# Reading substitutions in a minibinder against an N-acetyltransferase domain-containing protein

Target, an N-acetyltransferase domain-containing protein: MEYMIDDRELNASIFIDFVNKVWQGNYDLDKTQIALSKTINLTAYDNDKLIGCLRILSDGYYFGTITELLVLPQYQKQGVGSKLLQLAKDNTPTMLYFGSQPTVEQFYEKNGCQKSLQSYIIKKER

Starting binder: SKYTVAQVMFTPFMNVDMGEEEYLASIALYKEMLAETTDPEDREFLEQAIANTEMQLRTWREGHQ

Folding the sequences together gives this model.
């Protein structure tokens, strides 16, 4: 298992193939490429296969968030998510404020994340 | 249900620490929420969440058996 910090080899085609295995959708190639250029992309590979990704969106000084933290189903419960989160903690230029899905709050808490303020969403179609 | 649809909309973006028990619990939660939800957009999201989580569970079972 190889982990990359600020993976500059990650491209939109690879990322779209990966994300479709977690949440199937119609992702735009050019817009995905631009989005990847705006984030610090932490990746996990099994040989040459992308199997996990954590993306940090940060302004470098005031604020940052985790836009995605995804692990392929076949690689769940094998420490990949924990390793990616640890790498994010060690390499983030700012604090990170982000949400959790409801069934896994304990994952973040046992990995050193603290509960934060109530958040809000403004819905927008991609 | 103890969650709003807004609170579960991170599902496509935050997907870690899932095993068979977690996938099944998520599917049950989304089905419970769907039964109480009338907003068409929220229903569409919940239907997608169920379908994708069922696919993830199937893939998980194939990879862990």

All structures and binding effects described here are computed, not measured.

## Trial 1

The binder receives F13W, V16T, S26K and A49L. On the target, F13 meets E68 and L69, V16 rests against L69 and F107, S26 hydrogen-bonds to T103, and A49 touches W23.

Predicted affinity holds steady, so the starting design stays. The larger W13 reaches the target's V19 and Y27 while keeping its backbone bond to L69, but contacts lost elsewhere may offset this.

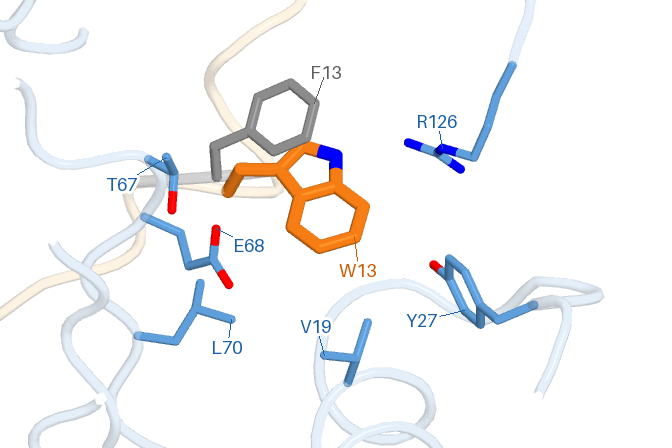
F13W near the target's V19, Y27 and E68, with the old side chain gray, the new one orange and target residues blue. Dashes in these pictures mark polar contacts in a single prediction; only those that persist from model to model count as bonds in the text.

## Trial 2

Next come Y3T, F13H, N15D and Y23Q. Binder Y3 lies against the target's P102, and Y23 grazes P73 and Q76. F13 pairs its backbone with target L69, as N15 does with L69 and V71.

The calculation shows no preference, and nothing is kept. Those backbone pairings disappear, but D15 hydrogen-bonds to the target's Y108 and Q23 to its Q76, perhaps compensating.

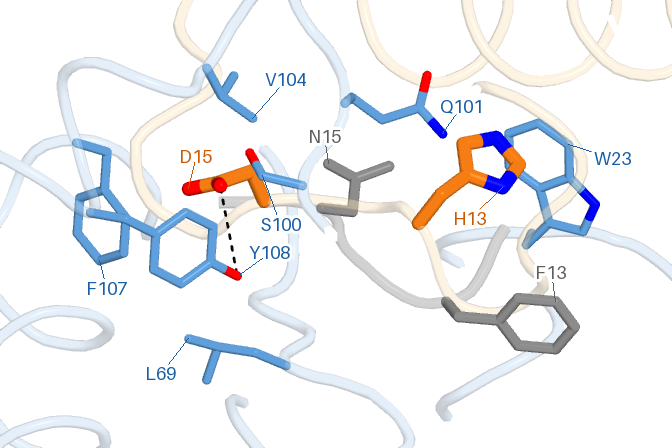
F13H and N15D with the target's W23, L69 and Y108.

## Trial 3

This trial combines Y3W, which replaces a contact with target P102, with M14E, N15G and V16A in the binder's loop after helix 1. M14 sits among the target's I66, E68, L69, F98 and Y108, while N15 and V16 also engage L69.

Predicted binding is essentially unchanged, and the set is dropped. E14 leaves most of methionine's neighbors and hydrogen-bonds to target Y108, which may explain why a charge is tolerated.

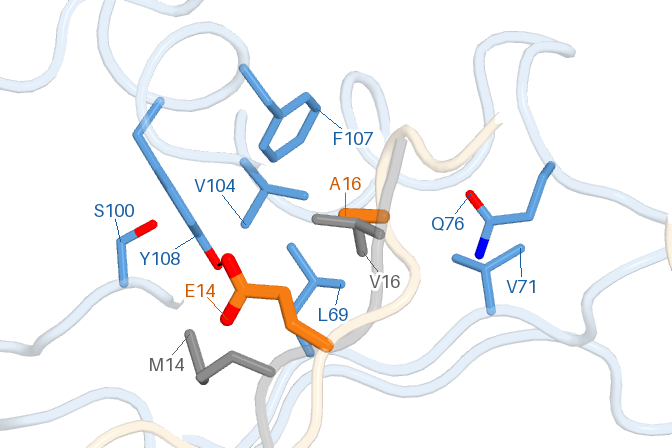
M14E and V16A near the target's L69, V104, F107 and Y108.

## Trial 4

Y23W enlarges a residue in binder helix 2 that only brushes the target's P73 and Q76.

The change is neutral in the calculation and is not retained. Tryptophan settles against both residues, but extra contact here apparently counts for little.

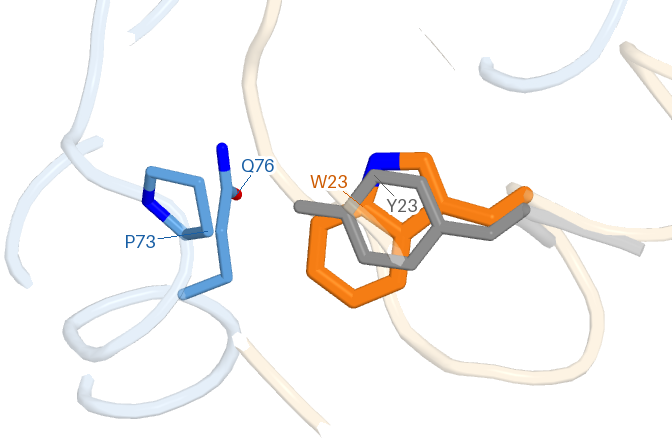
Y23W beside the target's P73 and Q76.

## Trial 5

M14W and D17Y alter the binder's loop, and M55N and Q56I alter helix 3. M14 occupies the site around target L69, D17 forms a salt bridge with K77, M55 touches Q24, and Q56 hydrogen-bonds to the V22 backbone.

The combination is predicted to weaken binding and is discarded. No reliable bound arrangement emerges, so contacts cannot explain the result. Crowding by tryptophan and the loss of polar side chains are both possibilities.

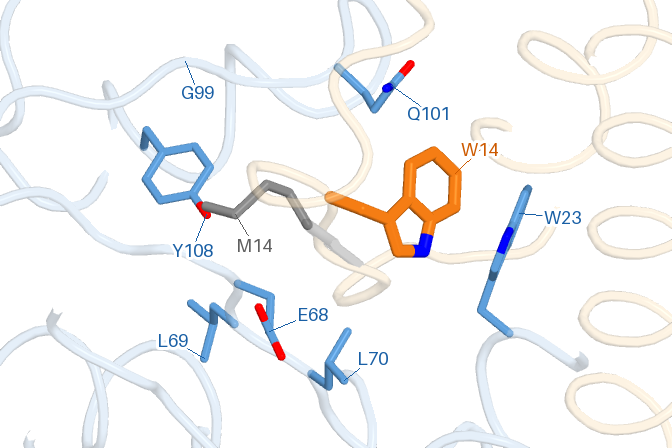
M14W with the target's E68, L69, G99 and Y108.

## Trial 6

Here the substitutions are Y3R, V16I, Y23W and A49V. The original residues contact the target's P102, L69 and F107, P73 and Q76 (faintly), and W23, respectively.

Predicted affinity falls, leaving the starting design in place. Yet R3 gains a salt bridge with target E105, and I16 additionally reaches L70, V71 and Y108. The contacts do not account for the decline, and Y23W alone was neutral.

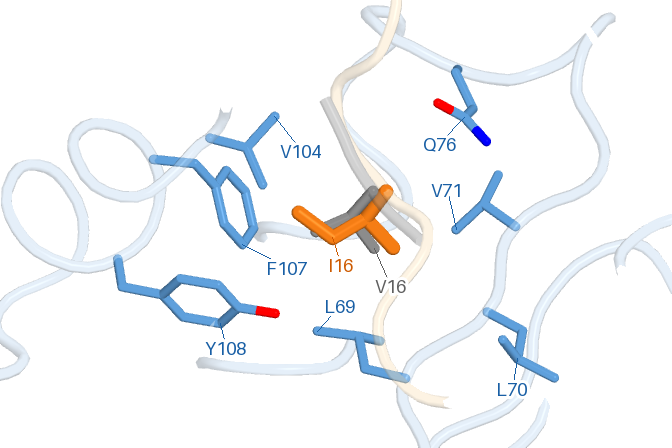
V16I among the target's L69, L70, V71, F107 and Y108.

## Trial 7

N15T, V16M and G19S change the binder's loop, and A49M changes helix 3. On the target, N15 pairs with L69 and V71, V16 meets L69 and F107, G19 skims K77, and A49 touches W23.

The calculation rates this about level, so it is set aside. T15 preserves the backbone pairing, and both methionines keep their predecessors' partners, suggesting these sites accept varied side chains.

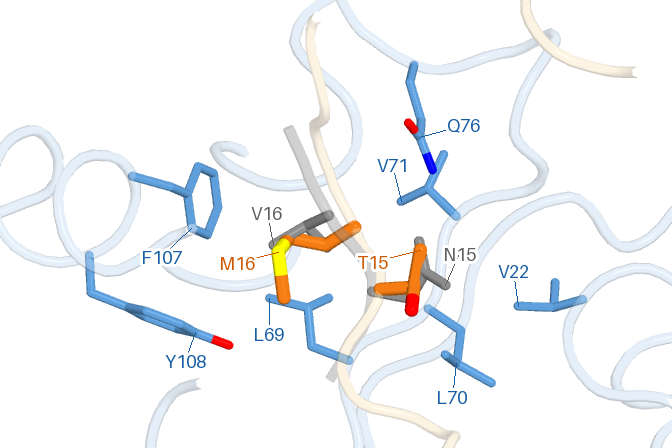
V16M and N15T near the target's V22, L69, V71 and F107.

## Trial 8

M55F places an aromatic ring in binder helix 3, where methionine touches the target's Q24.

Predicted affinity barely moves, and methionine stays. The ring lies against target K21 instead, seemingly an even trade.

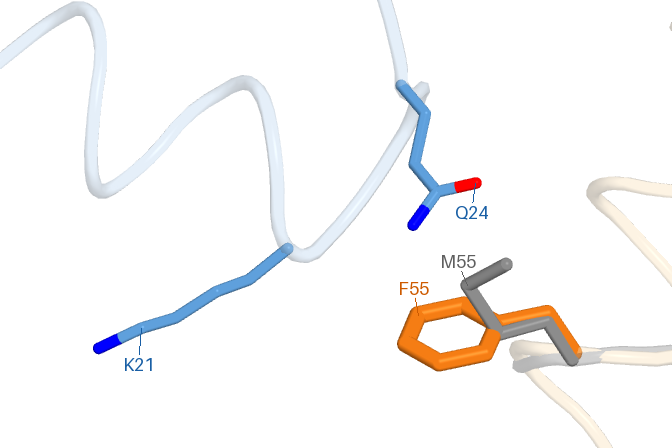
M55F with the target's K21 and Q24.

## Trial 9

The binder now takes M9Q, N15L, L29M and H64T. M9 contacts the target's I121 and K123, N15 meets V22 and the L69 and V71 backbone, L29 touches P102, and H64 touches Q74.

No real change in binding is predicted, and none is adopted. L15 keeps the backbone bonds and adds target W23 and L70, possibly balancing the contacts lost with K123 and Q74.

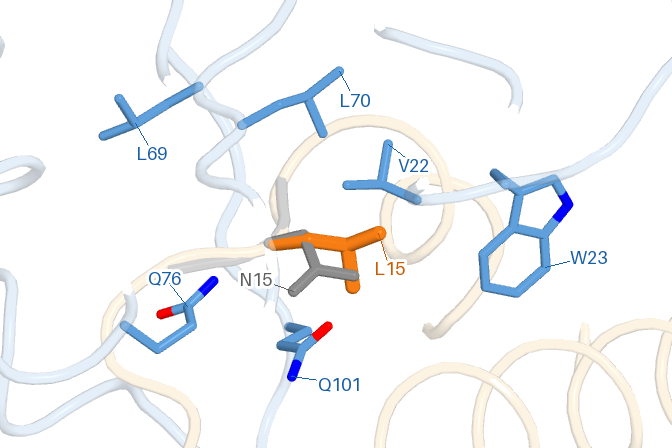
N15L near the target's V22, W23, L69 and L70.

## Trial 10

P12R replaces a proline in binder helix 1 that rests against the target's W23.

Predicted affinity rises, making this the best design so far. R12 keeps the W23 contact, despite approaching the like-charged target R126. Nearby, binder V16 gains a backbone hydrogen bond to target Q101. Arginine's long side chain may suit the tryptophan ring, and removing proline may let the backbone adjust.

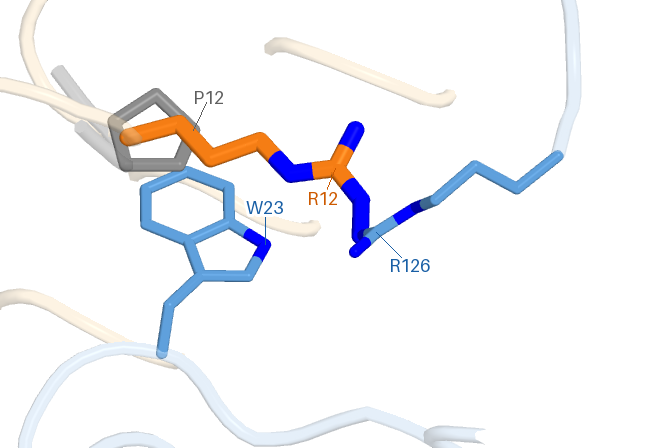
P12R beside the target's W23 and R126.

## Trial 11

R12D reverses the charge of the binder's new arginine, which touches target W23 and lies near R126.

This is predicted to impair binding, so arginine remains. D12 does form a salt bridge with R126, but binder N15 loses a backbone bond to target Q101, and M14 loses F98. Aspartate is short and a poor helix former, so local fit may matter more than this charge pairing.

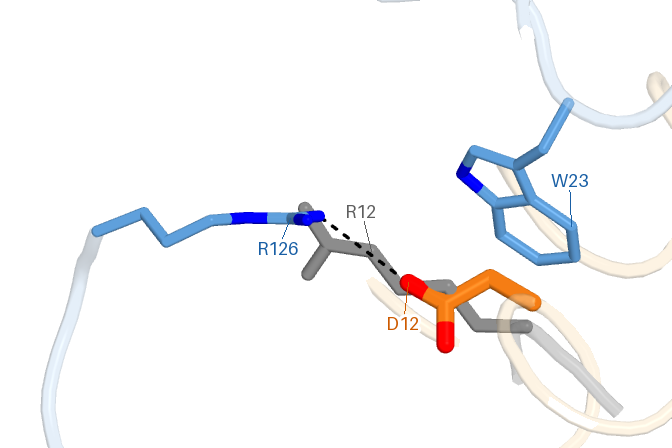
R12D beside the target's W23 and R126.

## Trial 12

Y3F removes a hydroxyl near the binder's N-terminus. Y3 touches the target's P102 and hydrogen-bonds to the T103 backbone.

The calculation is indifferent, and tyrosine is retained. F3 keeps P102 but loses the hydrogen bond, which therefore seems to contribute little.

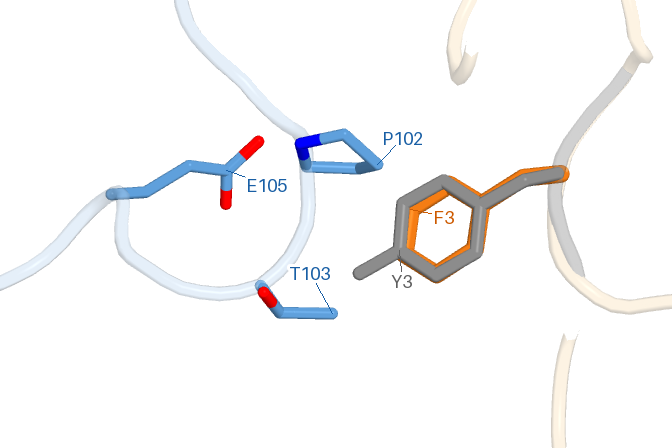
Y3F near the target's P102, T103 and E105.

## Trial 13

M14F changes the binder loop residue now surrounded by the target's I66, E68, L69, F98 and Q101.

The substitution is predicted to strengthen binding and joins P12R in the best design so far. F14 keeps all those neighbors and adds T67, G99 and S100. A flat, rigid ring probably fills this space between strand and loop better than flexible methionine.

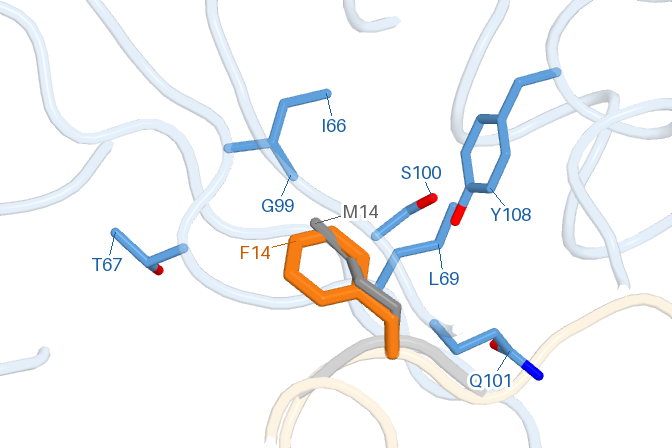
M14F among the target's I66, T67, L69, G99, S100 and Q101.

## Trial 14

T11I swaps a hydroxyl-bearing side chain for a larger, nonpolar one in binder helix 1, where T11 touches the target's W23.

It is disfavored by the calculation, and threonine stays. I11 still meets W23, but binder F10 loses target G99 and S100, and F14 loses S100. The added bulk may nudge this segment away from that target loop.

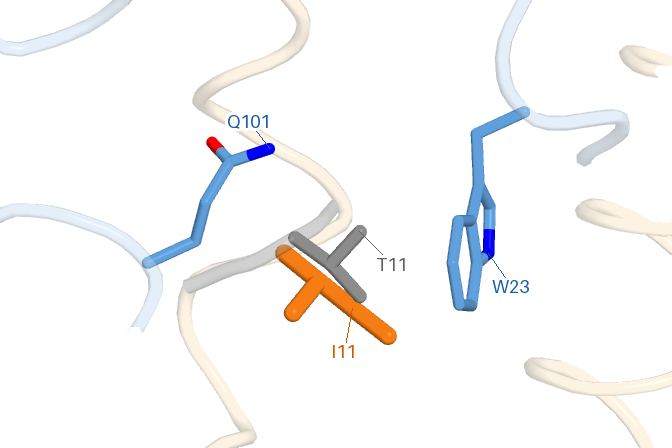
T11I with the target's W23 and Q101.

## Trial 15

F10W, V16G, M55I and Q56F enter together. On the target, F10 contacts G99 and S100, V16 nestles against L69, F107 and Y108, M55 meets K21 and V22, and Q56 hydrogen-bonds to the V22 backbone.

Predicted affinity falls sharply, and all are rejected. G16 only grazes the target, I55 has no stable partner, F56 lacks the hydrogen bond, and binder F14 loses target L69. Glycine may leave a gap and loosen the loop, though no single cause is isolated.

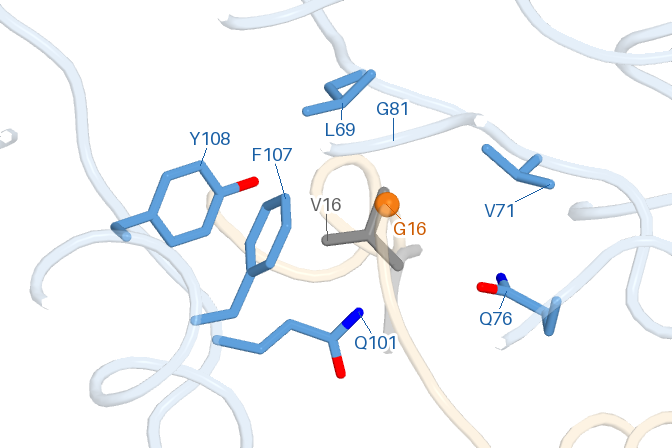
V16G near the target's L69, V71, F107 and Y108.

## Trial 16

Q7D, Y23K, Q48E and G63A span the binder's three helices. The old residues only skim the target: Q7 at P102, Y23 at P73 and Q76, Q48 at W23, and G63 at Q74.

The set is favored by the calculation and becomes the best design so far. E48 contacts and hydrogen-bonds to target W23, and A63 meets Q74, while D7 and K23 remain marginal. Binder R12 also gains a hydrogen bond to target Y27. Carboxylate is a good partner for tryptophan's NH, and alanine suits helices better than glycine, but the credit cannot be divided.

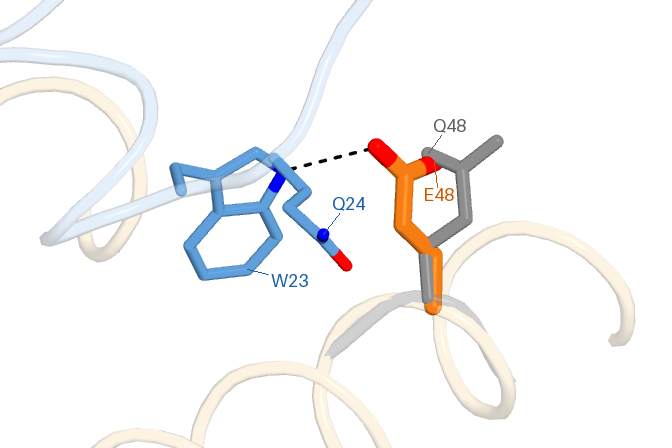
Q48E beside the target's W23 and Q24.

## Trial 17

V8L, M9A, F14A and F45L are tested together. Binder V8 and M9 lightly touch the target's P102 and I121/K123, F14 fills the site between target residues 66–69 and 98–101, and F45 rests against W23.

Binding is predicted to weaken greatly, so the set is not kept. A14 makes only glancing contact, L45 trades target W23 for R126, and L8 and A9 have no steady partners. Losing the ring at 14 is a plausible contributor, given trial 13, but the other changes may share responsibility.

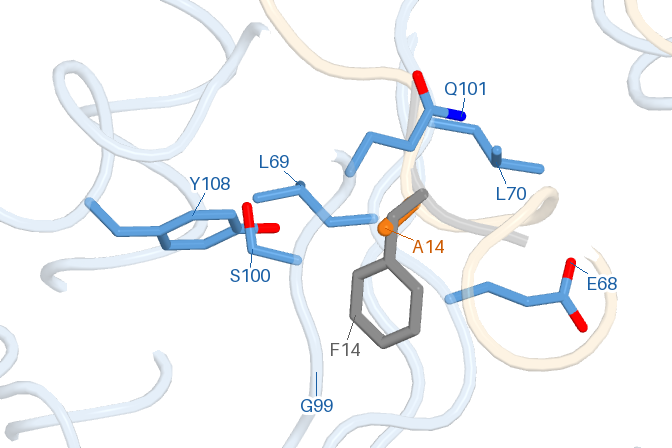
F14A among the target's E68, L69, G99, S100 and Q101.

## What the predictions favor

The best design overall carries Q7D, P12R, M14F, Y23K, Q48E and G63A, and is predicted to bind far better than the start.

Final binder: SKYTVADVMFTRFFNVDMGEEEKLASIALYKEMLAETTDPEDREFLEEAIANTEMQLRTWREAHQ

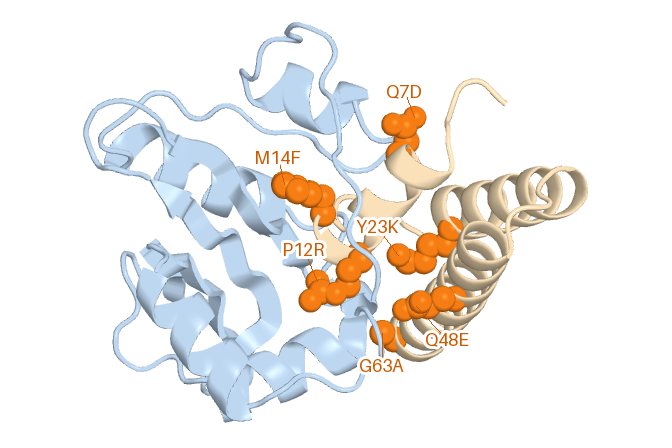
The final complex, with the target pale blue, the binder pale orange and side chains that differ from the start as orange spheres.

The modelled interface centers on binder residues 10–17. Position 14 favors phenylalanine between the target's 66–69 strand and 98–101 loop. Positions 13 and 15 pair with the target's L69 and V71 through their backbones and tolerate several side chains. Valine at 16 covers target L69 and F107, although alanine, threonine and methionine each appear in neutral combinations.

The target's W23 is a second hub, surrounded by binder T11, R12, F45, E48, A49 and N52. The predictions prefer small, polar threonine at 11 and long, positive arginine at 12, which in the final model also pairs with target E68. Binder D17 and E22 supply negative charges for target K77, and Q56 hydrogen-bonds to the V22 backbone.

The calculations argue against isoleucine at 11 and aspartate at 12. With less certainty, since they come in combinations, they also caution against alanine or tryptophan at 14, glycine or isoleucine at 16, and nonpolar replacements at 56. Larger rings at binder positions 23 and 55 bring no predicted gain, and a new salt bridge does not by itself ensure one.